The target is beta-alanyl-CoA:ammonia lyase from Actinomycetota.

Target sequence: MELYGDVATELCIRSDGDEGLFAAYSSVEFLAPLHAGDFVEVRGRIVRTGTTSREISFEAYRYATPRPEVNASAADILDHPELAGRATGTCVVKKDRQRR

Starting minibinder sequence: MVERVRRIAERIIRRILGPPSLNMKLIVSFLLMLAMAMENMSKKEALRQLDSQESKAVSFAEKNGLQKEKEASKEIYSEVKKLVAQ

Computed backbone of the complex, before any changes:
Amino acid sequence: MELYGDVATELCIRSDGDEGLFAAYSSVEFLAPLHAGDFVEVRGRIVRTGTTSREISFEAYRYATPRPEVNASAADILDHPELAGRATGTCVVKKDRQRR
Amino acid sequence: MVERVRRIAERIIRRILGPPSLNMKLIVSFLLMLAMAMENMSKKEALRQLDSQESKAVSFAEKNGLQKEKEASKEIYSEVKKLVAQ
């Protein structure tokens, strides 16, 4: 259930070799409703790098939807994923913890 | 703090929605990240950010006719604010 936290941790590990610490959101937006069975992907990228700060942009996309009329496990990938939510936040990696 | 907030959310979701909807999972994912950040936040700032996030979640749920998610969000944020205010 910690979709954005997992992404933030992974980005800090990739960038610095350390899990980092999430310090604050600067924005959070809920954009489109999701429906039962929808498949959601969280995407994240570092958009700004300070000495110890990593500003991260998060986006949640609905990328697939179930096709229960076909069978119980059927689903289609959407041609155009829908942005369901987004956020911007900051992780901190202290200088003595930066390994890369 | 994150685990306490998670338990609050799970209890209320189970009571009001049963299985969590994807909309509720999205809303709670933002709350759990805030709970992580609150460990390094003043009580005043944490309450301010909780109020802001609650407003956005409730407004979203209301605009989209997500009545159970609206109810659950209100209760979750109310309980989390009580936890922070202790």

All structures and binding changes described here are a computational model's predictions, not experimental observations.

What does p.Lys56Pro, in the binder's third helix, do to the starting design?

Predicted binding is essentially unchanged. Lys56 hydrogen-bonds to the backbone of target Val28 and rests against target Phe30, while proline keeps only the Phe30 contact. The hydrogen bond seems dispensable in this setting. The starting design remains the baseline, the best design so far, on which each round builds.

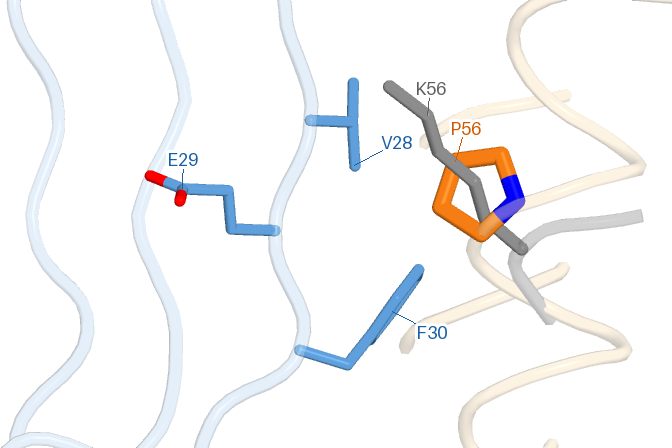
The p.Lys56Pro replacement, with the old side chain in gray, the new one in orange, and target Val28, Glu29 and Phe30 in blue. The close-ups each come from a single predicted structure, whose polar contacts are dashed; the text goes by what most predictions agree on, which may be fewer bonds.

What happens when p.Leu26Arg and p.Ile27Lys, in the second helix, are combined with p.Phe60Trp in the third?

The modelled interface deteriorates, and the replacements are dropped. In the baseline, all three binder residues touch target Phe30, with Leu26 also reaching target Tyr4. The variant cannot be placed reliably, so its contacts are unknown. Bringing two positive charges to an aromatic patch is plausibly costly, but this round cannot apportion the blame.

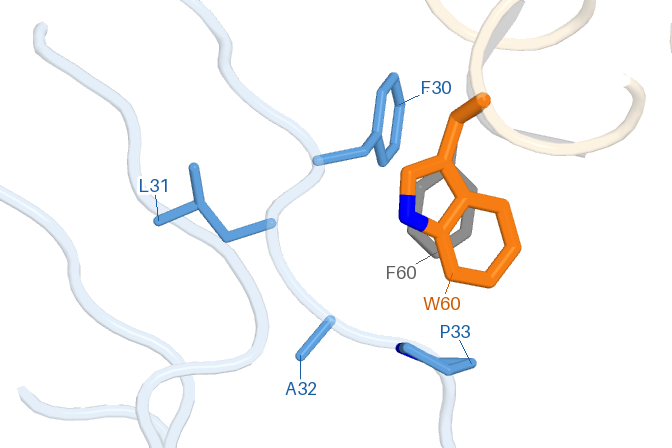
The p.Phe60Trp replacement near target Phe30, Leu31, Ala32 and Pro33, with the variant laid onto the earlier design's pose.

How does p.Phe60Trp fare alone?

The design is less likely to bind, by the model, so phenylalanine stays. Binder Phe60 lies across target Phe30, Leu31, Ala32 and Pro33, where a strand runs into a loop. With tryptophan, no dependable arrangement of the complex emerges, which suggests that the larger double ring fits this surface poorly.

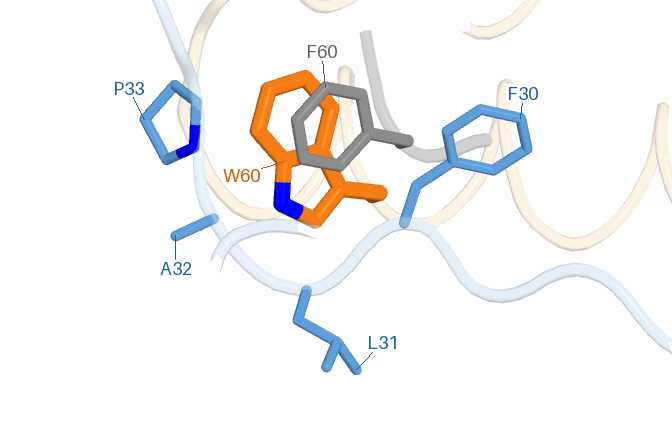
The p.Phe60Trp replacement beside target Phe30, Leu31, Ala32 and Pro33.

What comes of p.Gln53Met, also in the third helix?

The predicted effect is neutral, and the baseline stands. Gln53 only grazes target Tyr25, Val28 and Phe30, whereas methionine settles against Tyr25 and Val28. A nonpolar side chain is a reasonable match for these strand residues, yet the closer packing brings no evident gain.

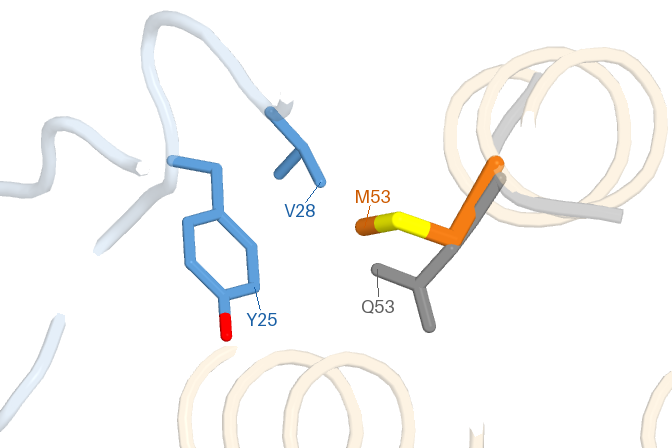
The p.Gln53Met replacement with target Tyr25 and Val28.

What if p.Arg6Asn, in the first helix, accompanies p.Leu22Phe and p.Leu32Ile in the second?

Predicted binding is reduced, and none is kept. In the baseline, binder Arg6 forms a salt bridge with target Glu2, Leu22 sits against target Leu34 and Asp38, and Leu32 meets target Met1. The variant's placement is uncertain. The lost charge, the bulkier ring or isoleucine's branching near the helix backbone could each be responsible.

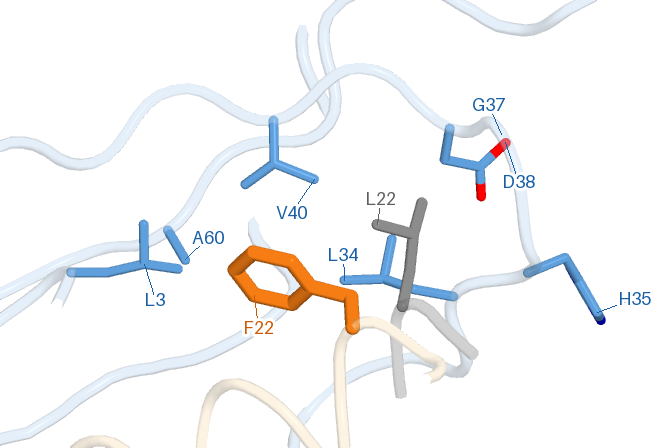
The p.Leu22Phe replacement among target residues including Leu3, Leu34, His35 and Asp38.

How does the design respond to p.Val28Met in the second helix?

The predicted effect is negative, so valine is retained. Binder Val28 has no lasting contact with the target, and the methionine variant yields no trustworthy complex. The contacts do not explain this result.

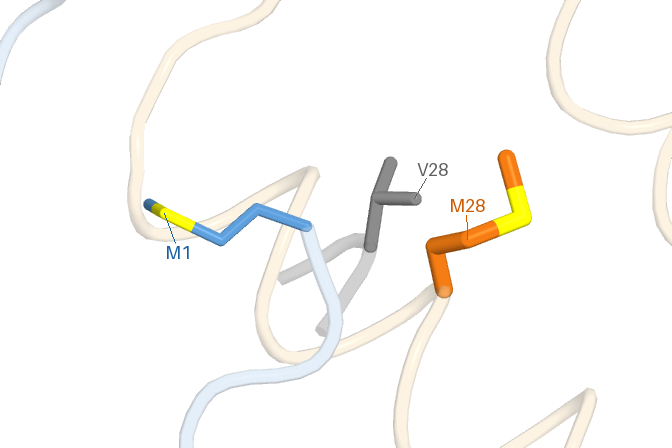
The p.Val28Met replacement near target Met1.

What follows from p.Phe30Leu, in the middle of the second helix?

Predicted binding is greatly improved, and this variant becomes the baseline. The binder's phenylalanine touches target Tyr4, Tyr25, Val28, Phe30, Arg86 and Ala87. Leucine keeps only the aromatic partners, Tyr4, Tyr25 and Phe30, and adds a hydrogen bond from its own backbone to Tyr25. Next door, binder Ser29 gains hydrogen bonds to the backbone of target Leu3 and Tyr4, although binder Asn23 leaves target Pro33. A likely reading is that the smaller, still nonpolar side chain lets the helix seat itself well enough for these bonds to form.

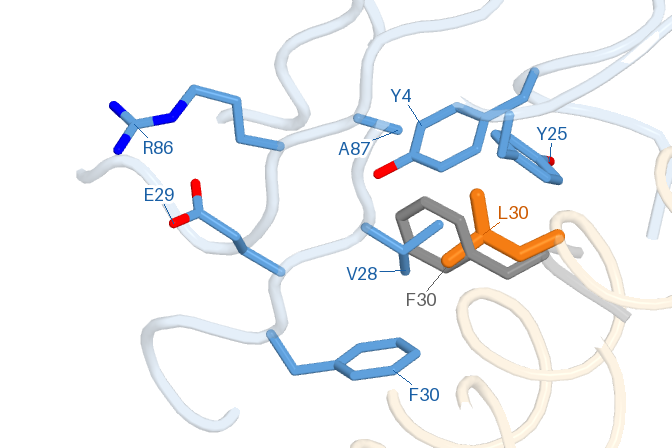
The p.Phe30Leu replacement amid target residues including Tyr4, Tyr25, Val28 and Phe30.

What is the effect of p.Lys56Ile on this baseline?

The modelled interface deteriorates, and lysine stays. Isoleucine touches target Val28 and Phe30 but lacks lysine's hydrogen bond to the Val28 backbone. Binder Leu30 gains contact with target Val28, while binder Ala57 loses target Phe30. Proline gives up the same bond without penalty in the starting design, so the cost may come from isoleucine's shape or from the changed baseline.

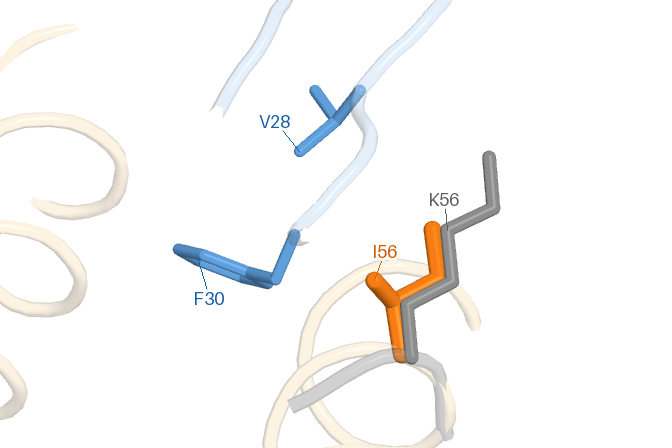
The p.Lys56Ile replacement beside target Val28 and Phe30.

How do p.Asn23Arg, p.Lys25Met and p.Gln53Arg work out together?

By the model, the design is far less likely to bind, and the set is discarded. In the baseline, binder Asn23 hydrogen-bonds to the backbone of target Leu34, Lys25 leans on target Met1, and Gln53 brushes target Tyr25 and Val28. The variant has no reliable position on the target. A long arginine may be unable to reproduce asparagine's short backbone link, though no replacement is isolated here.

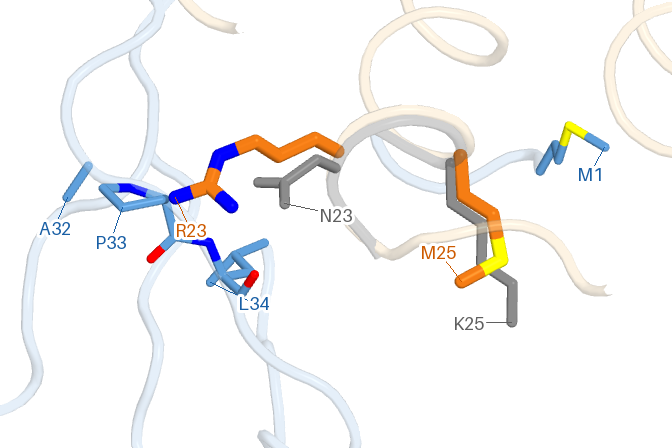
The p.Asn23Arg and p.Lys25Met replacements near target Met1, Ala32, Pro33 and Leu34, with the variant superimposed on the earlier design's pose.

What about pairing p.Ser29Asp in the second helix with p.Gln53His in the third?

The modelled interface improves, and both enter the baseline. Serine's hydrogen bonds go to the backbone of target Leu3 and Tyr4, whereas aspartate's go to that of Tyr4 and Gly5, and it also packs against Leu3 and Tyr4. A target helix begins here, and the exposed backbone NH groups at a helix start generally suit a carboxylate. His53 makes firmer contact with target Tyr25 than glutamine does.

Elsewhere, binder Leu22 gains target Met1, Leu30 gains target Val28 and Met33 gains target Phe58, while the salt bridge from binder Arg6 to target Glu2 disappears. The credit belongs to the pair, since neither is tested alone.

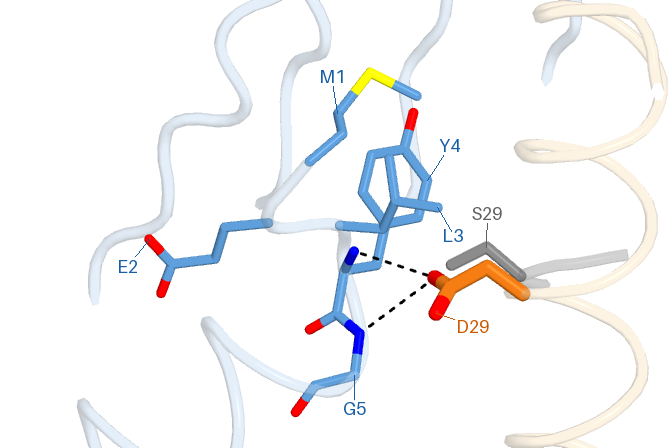
The p.Ser29Asp replacement alongside target Met1 through Gly5.

Where do p.Asn23Leu and p.Ala37Val, at opposite ends of the second helix, take the design?

Predicted binding is sharply reduced, leaving the baseline as it is. Binder Asn23 bonds to the backbone of target Leu34, and Ala37 fits against target Phe22 and Ala23. The variant's contacts cannot be established. Leucine's side chain cannot hydrogen-bond, and valine may crowd a spot sized for alanine, so either could contribute.

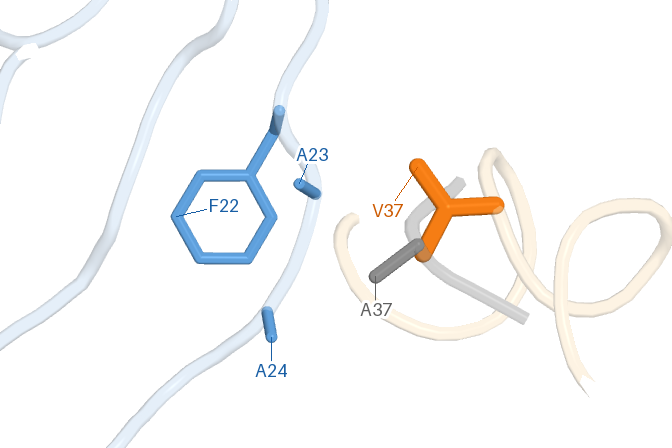
The p.Ala37Val replacement facing target Phe22, Ala23 and Ala24.

Does p.Met33Leu, in the same helix, make a difference?

Predicted binding is about the same, and the baseline keeps methionine. Both side chains touch target Tyr4, Gly5, Phe22 and Tyr25, but leucine does not reach Phe58. Binder Gln49 gains a hydrogen bond to the backbone of target Tyr25, while Asp29 loses its bond to target Gly5, and binder Leu22 and Met36 part from target Met1 and Leu21, respectively. The site appears to accept either nonpolar residue.

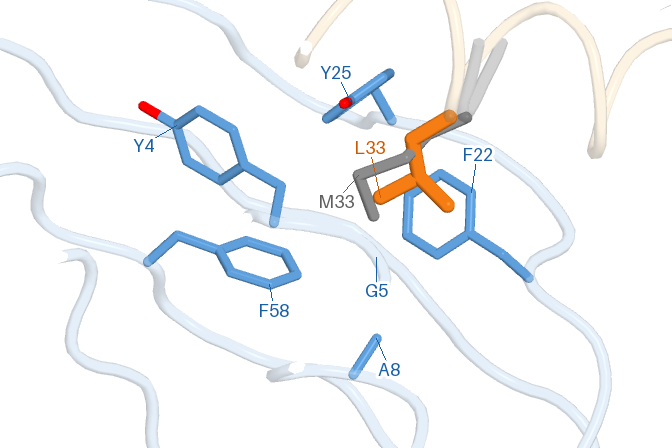
The p.Met33Leu replacement among target residues including Tyr4, Phe22, Tyr25 and Phe58.

What does the charge reversal p.Lys74Glu do in the fourth helix?

Its predicted effect is neutral, and it is not carried forward. Neither lysine nor glutamate holds a contact with the target, which fits the outcome.

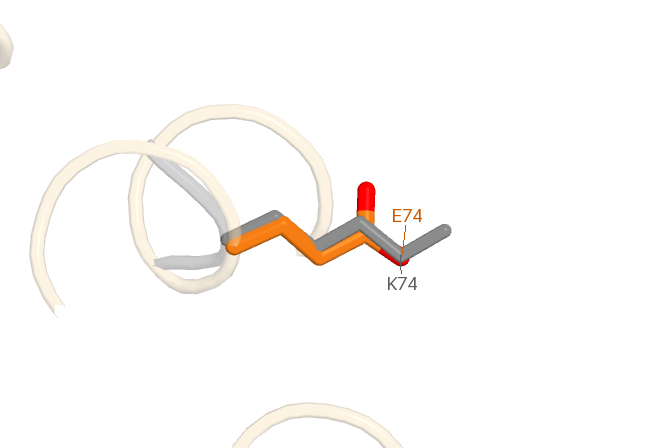
The p.Lys74Glu replacement, with no target residue close enough to be drawn.

What results from combining p.Leu22Gly, p.Leu30Phe and p.Lys56Glu?

The modelled interface deteriorates badly, and all three are set aside. In the baseline, binder Leu22 covers target Met1, Leu34 and Asp38, Leu30 sits among the target's aromatic rings, and Lys56 bonds to the backbone of target Val28. No convincing complex is found for the variant. The return of phenylalanine is a natural suspect given its earlier showing, but stripping the side chain at position 22 and reversing the charge at 56 may also matter.

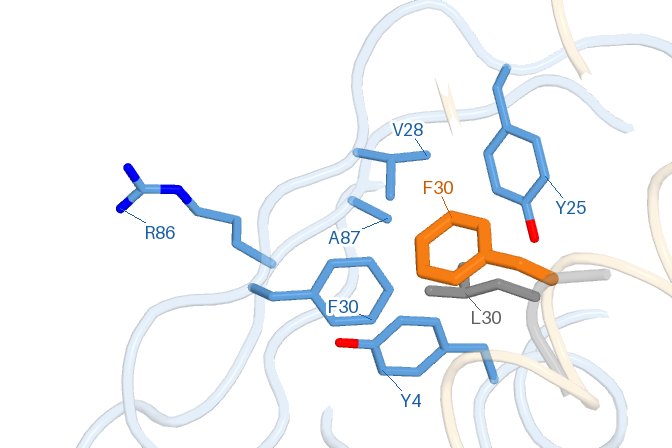
The p.Leu30Phe replacement near target residues including Tyr4, Tyr25 and Phe30, with the variant overlaid on the earlier design's pose.

How does p.Phe60Ile compare with the baseline?

It is much less likely to bind, by the model, and is not adopted. Both residues touch target Phe30 and Ala32, but isoleucine trades Pro33 for Leu31. Binder Asn23 picks up target Pro33, while binder Lys25, Leu30 and Met33 lose target Met1, Val28 and Phe58, respectively. Together with the tryptophan round, this suggests that the site prefers a flat ring of phenylalanine's size.

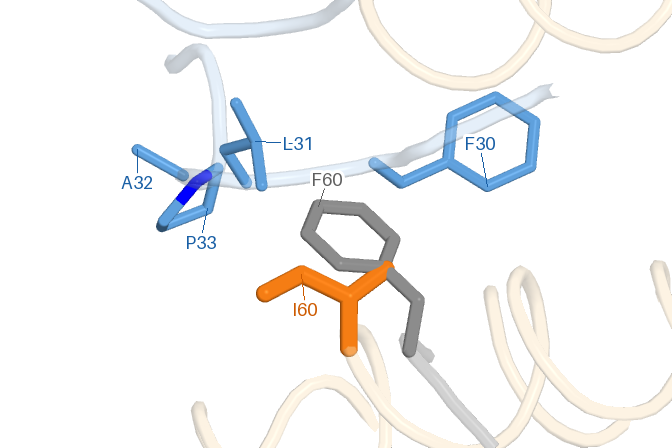
The p.Phe60Ile replacement against target Phe30, Leu31, Ala32 and Pro33.

And p.Leu30Arg, back in the second helix?

The predicted effect is strongly negative, so leucine remains. Arginine preserves the contacts with target Tyr4, Tyr25, Val28 and Phe30 and the backbone bond to Tyr25, and even adds a hydrogen bond to Tyr4. Binder Met33 loses target Phe58. Burying a charge among largely nonpolar side chains probably costs much more than the extra bond returns.

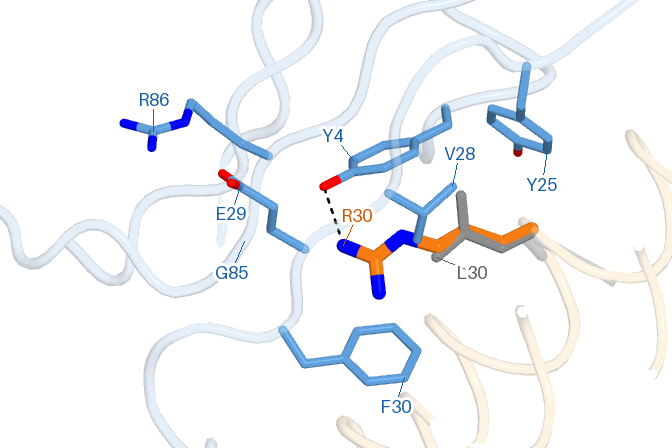
The p.Leu30Arg replacement with target residues including Tyr4, Tyr25, Val28 and Phe30.

What does p.Lys25Ile change, early in the second helix?

Predicted binding is improved, and isoleucine joins the baseline. Lysine lies against target Met1, whereas isoleucine only skims Met1 and Leu3. Binder Leu30 also loses target Val28, and Met33 loses target Phe58, so the contacts do not account for the gain. An uncharged residue may simply be better tolerated beside the target's nonpolar N-terminal side chains.

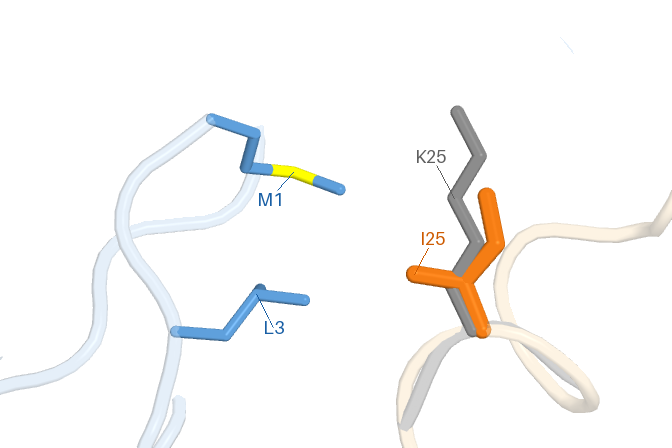
The p.Lys25Ile replacement near target Met1 and Leu3.

What happens with p.Gln49Glu in the third helix plus p.Gln67Glu and p.Ala85Glu in the fourth?

The design is more likely to bind, by the model, and all three are kept. Binder Gln49 lightly touches target Tyr25, Gln67 and Ala85 have no regular partner, and none of the glutamates holds a target contact. The added negative charge may act indirectly, but the contacts offer no explanation and no single replacement can be credited.

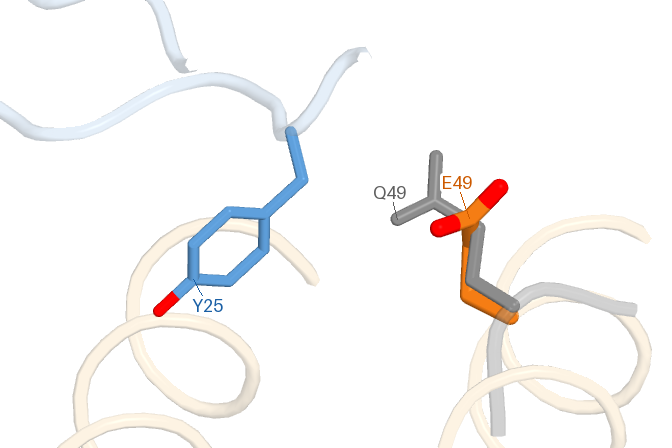
The p.Gln49Glu replacement with target Tyr25.

Which design comes out best overall?

It is the one carrying p.Lys25Ile, p.Ser29Asp, p.Phe30Leu, p.Gln49Glu, p.Gln53His, p.Gln67Glu and p.Ala85Glu. Its predicted binding is greatly improved over the start, and its interface is modelled with confidence.

Final sequence: MVERVRRIAERIIRRILGPPSLNMILIVDLLLMLAMAMENMSKKEALRELDSHESKAVSFAEKNGLEKEKEASKEIYSEVKKLVEQ

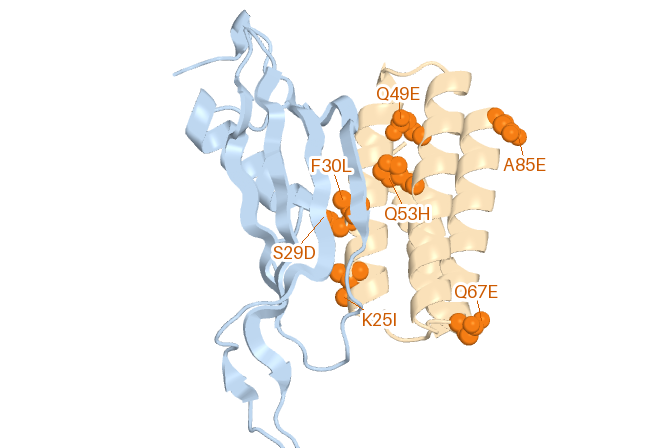
The whole final complex, with the target in pale blue, the binder in pale orange and the side chains that differ from the start as orange spheres.

What, then, does this target want from a binder?

The predictions favor a helix that lays aliphatic side chains against target Tyr4, Phe22, Tyr25 and Phe30. The clearest preference is for leucine at binder position 30, flanked by Ile27 and by methionine or leucine at 33. Binder Leu22 and Leu26 cover target Leu34, while Met36 and the small Ala37 meet target Phe22. From the third helix, phenylalanine is favored at position 60, over target Phe30, Ala32 and Pro33.

Around this core, the favored design bonds to the target's backbone: binder Asn23 to target Leu34, Asp29 to target Tyr4 and Gly5, and Lys56 to target Val28. Isoleucine is preferred to lysine at binder position 25. Asp29 is supported only together with His53, and the added glutamates only as a group.

The predictions argue against phenylalanine or arginine at binder position 30, tryptophan or isoleucine at 60, isoleucine at 56 and methionine at 28. Replacing Asn23 or putting charges at 26 and 27 also looks risky, though that evidence comes only from combined rounds. At the core, the predictions favor a side chain of suitable size and polarity over one that merely touches more of the target.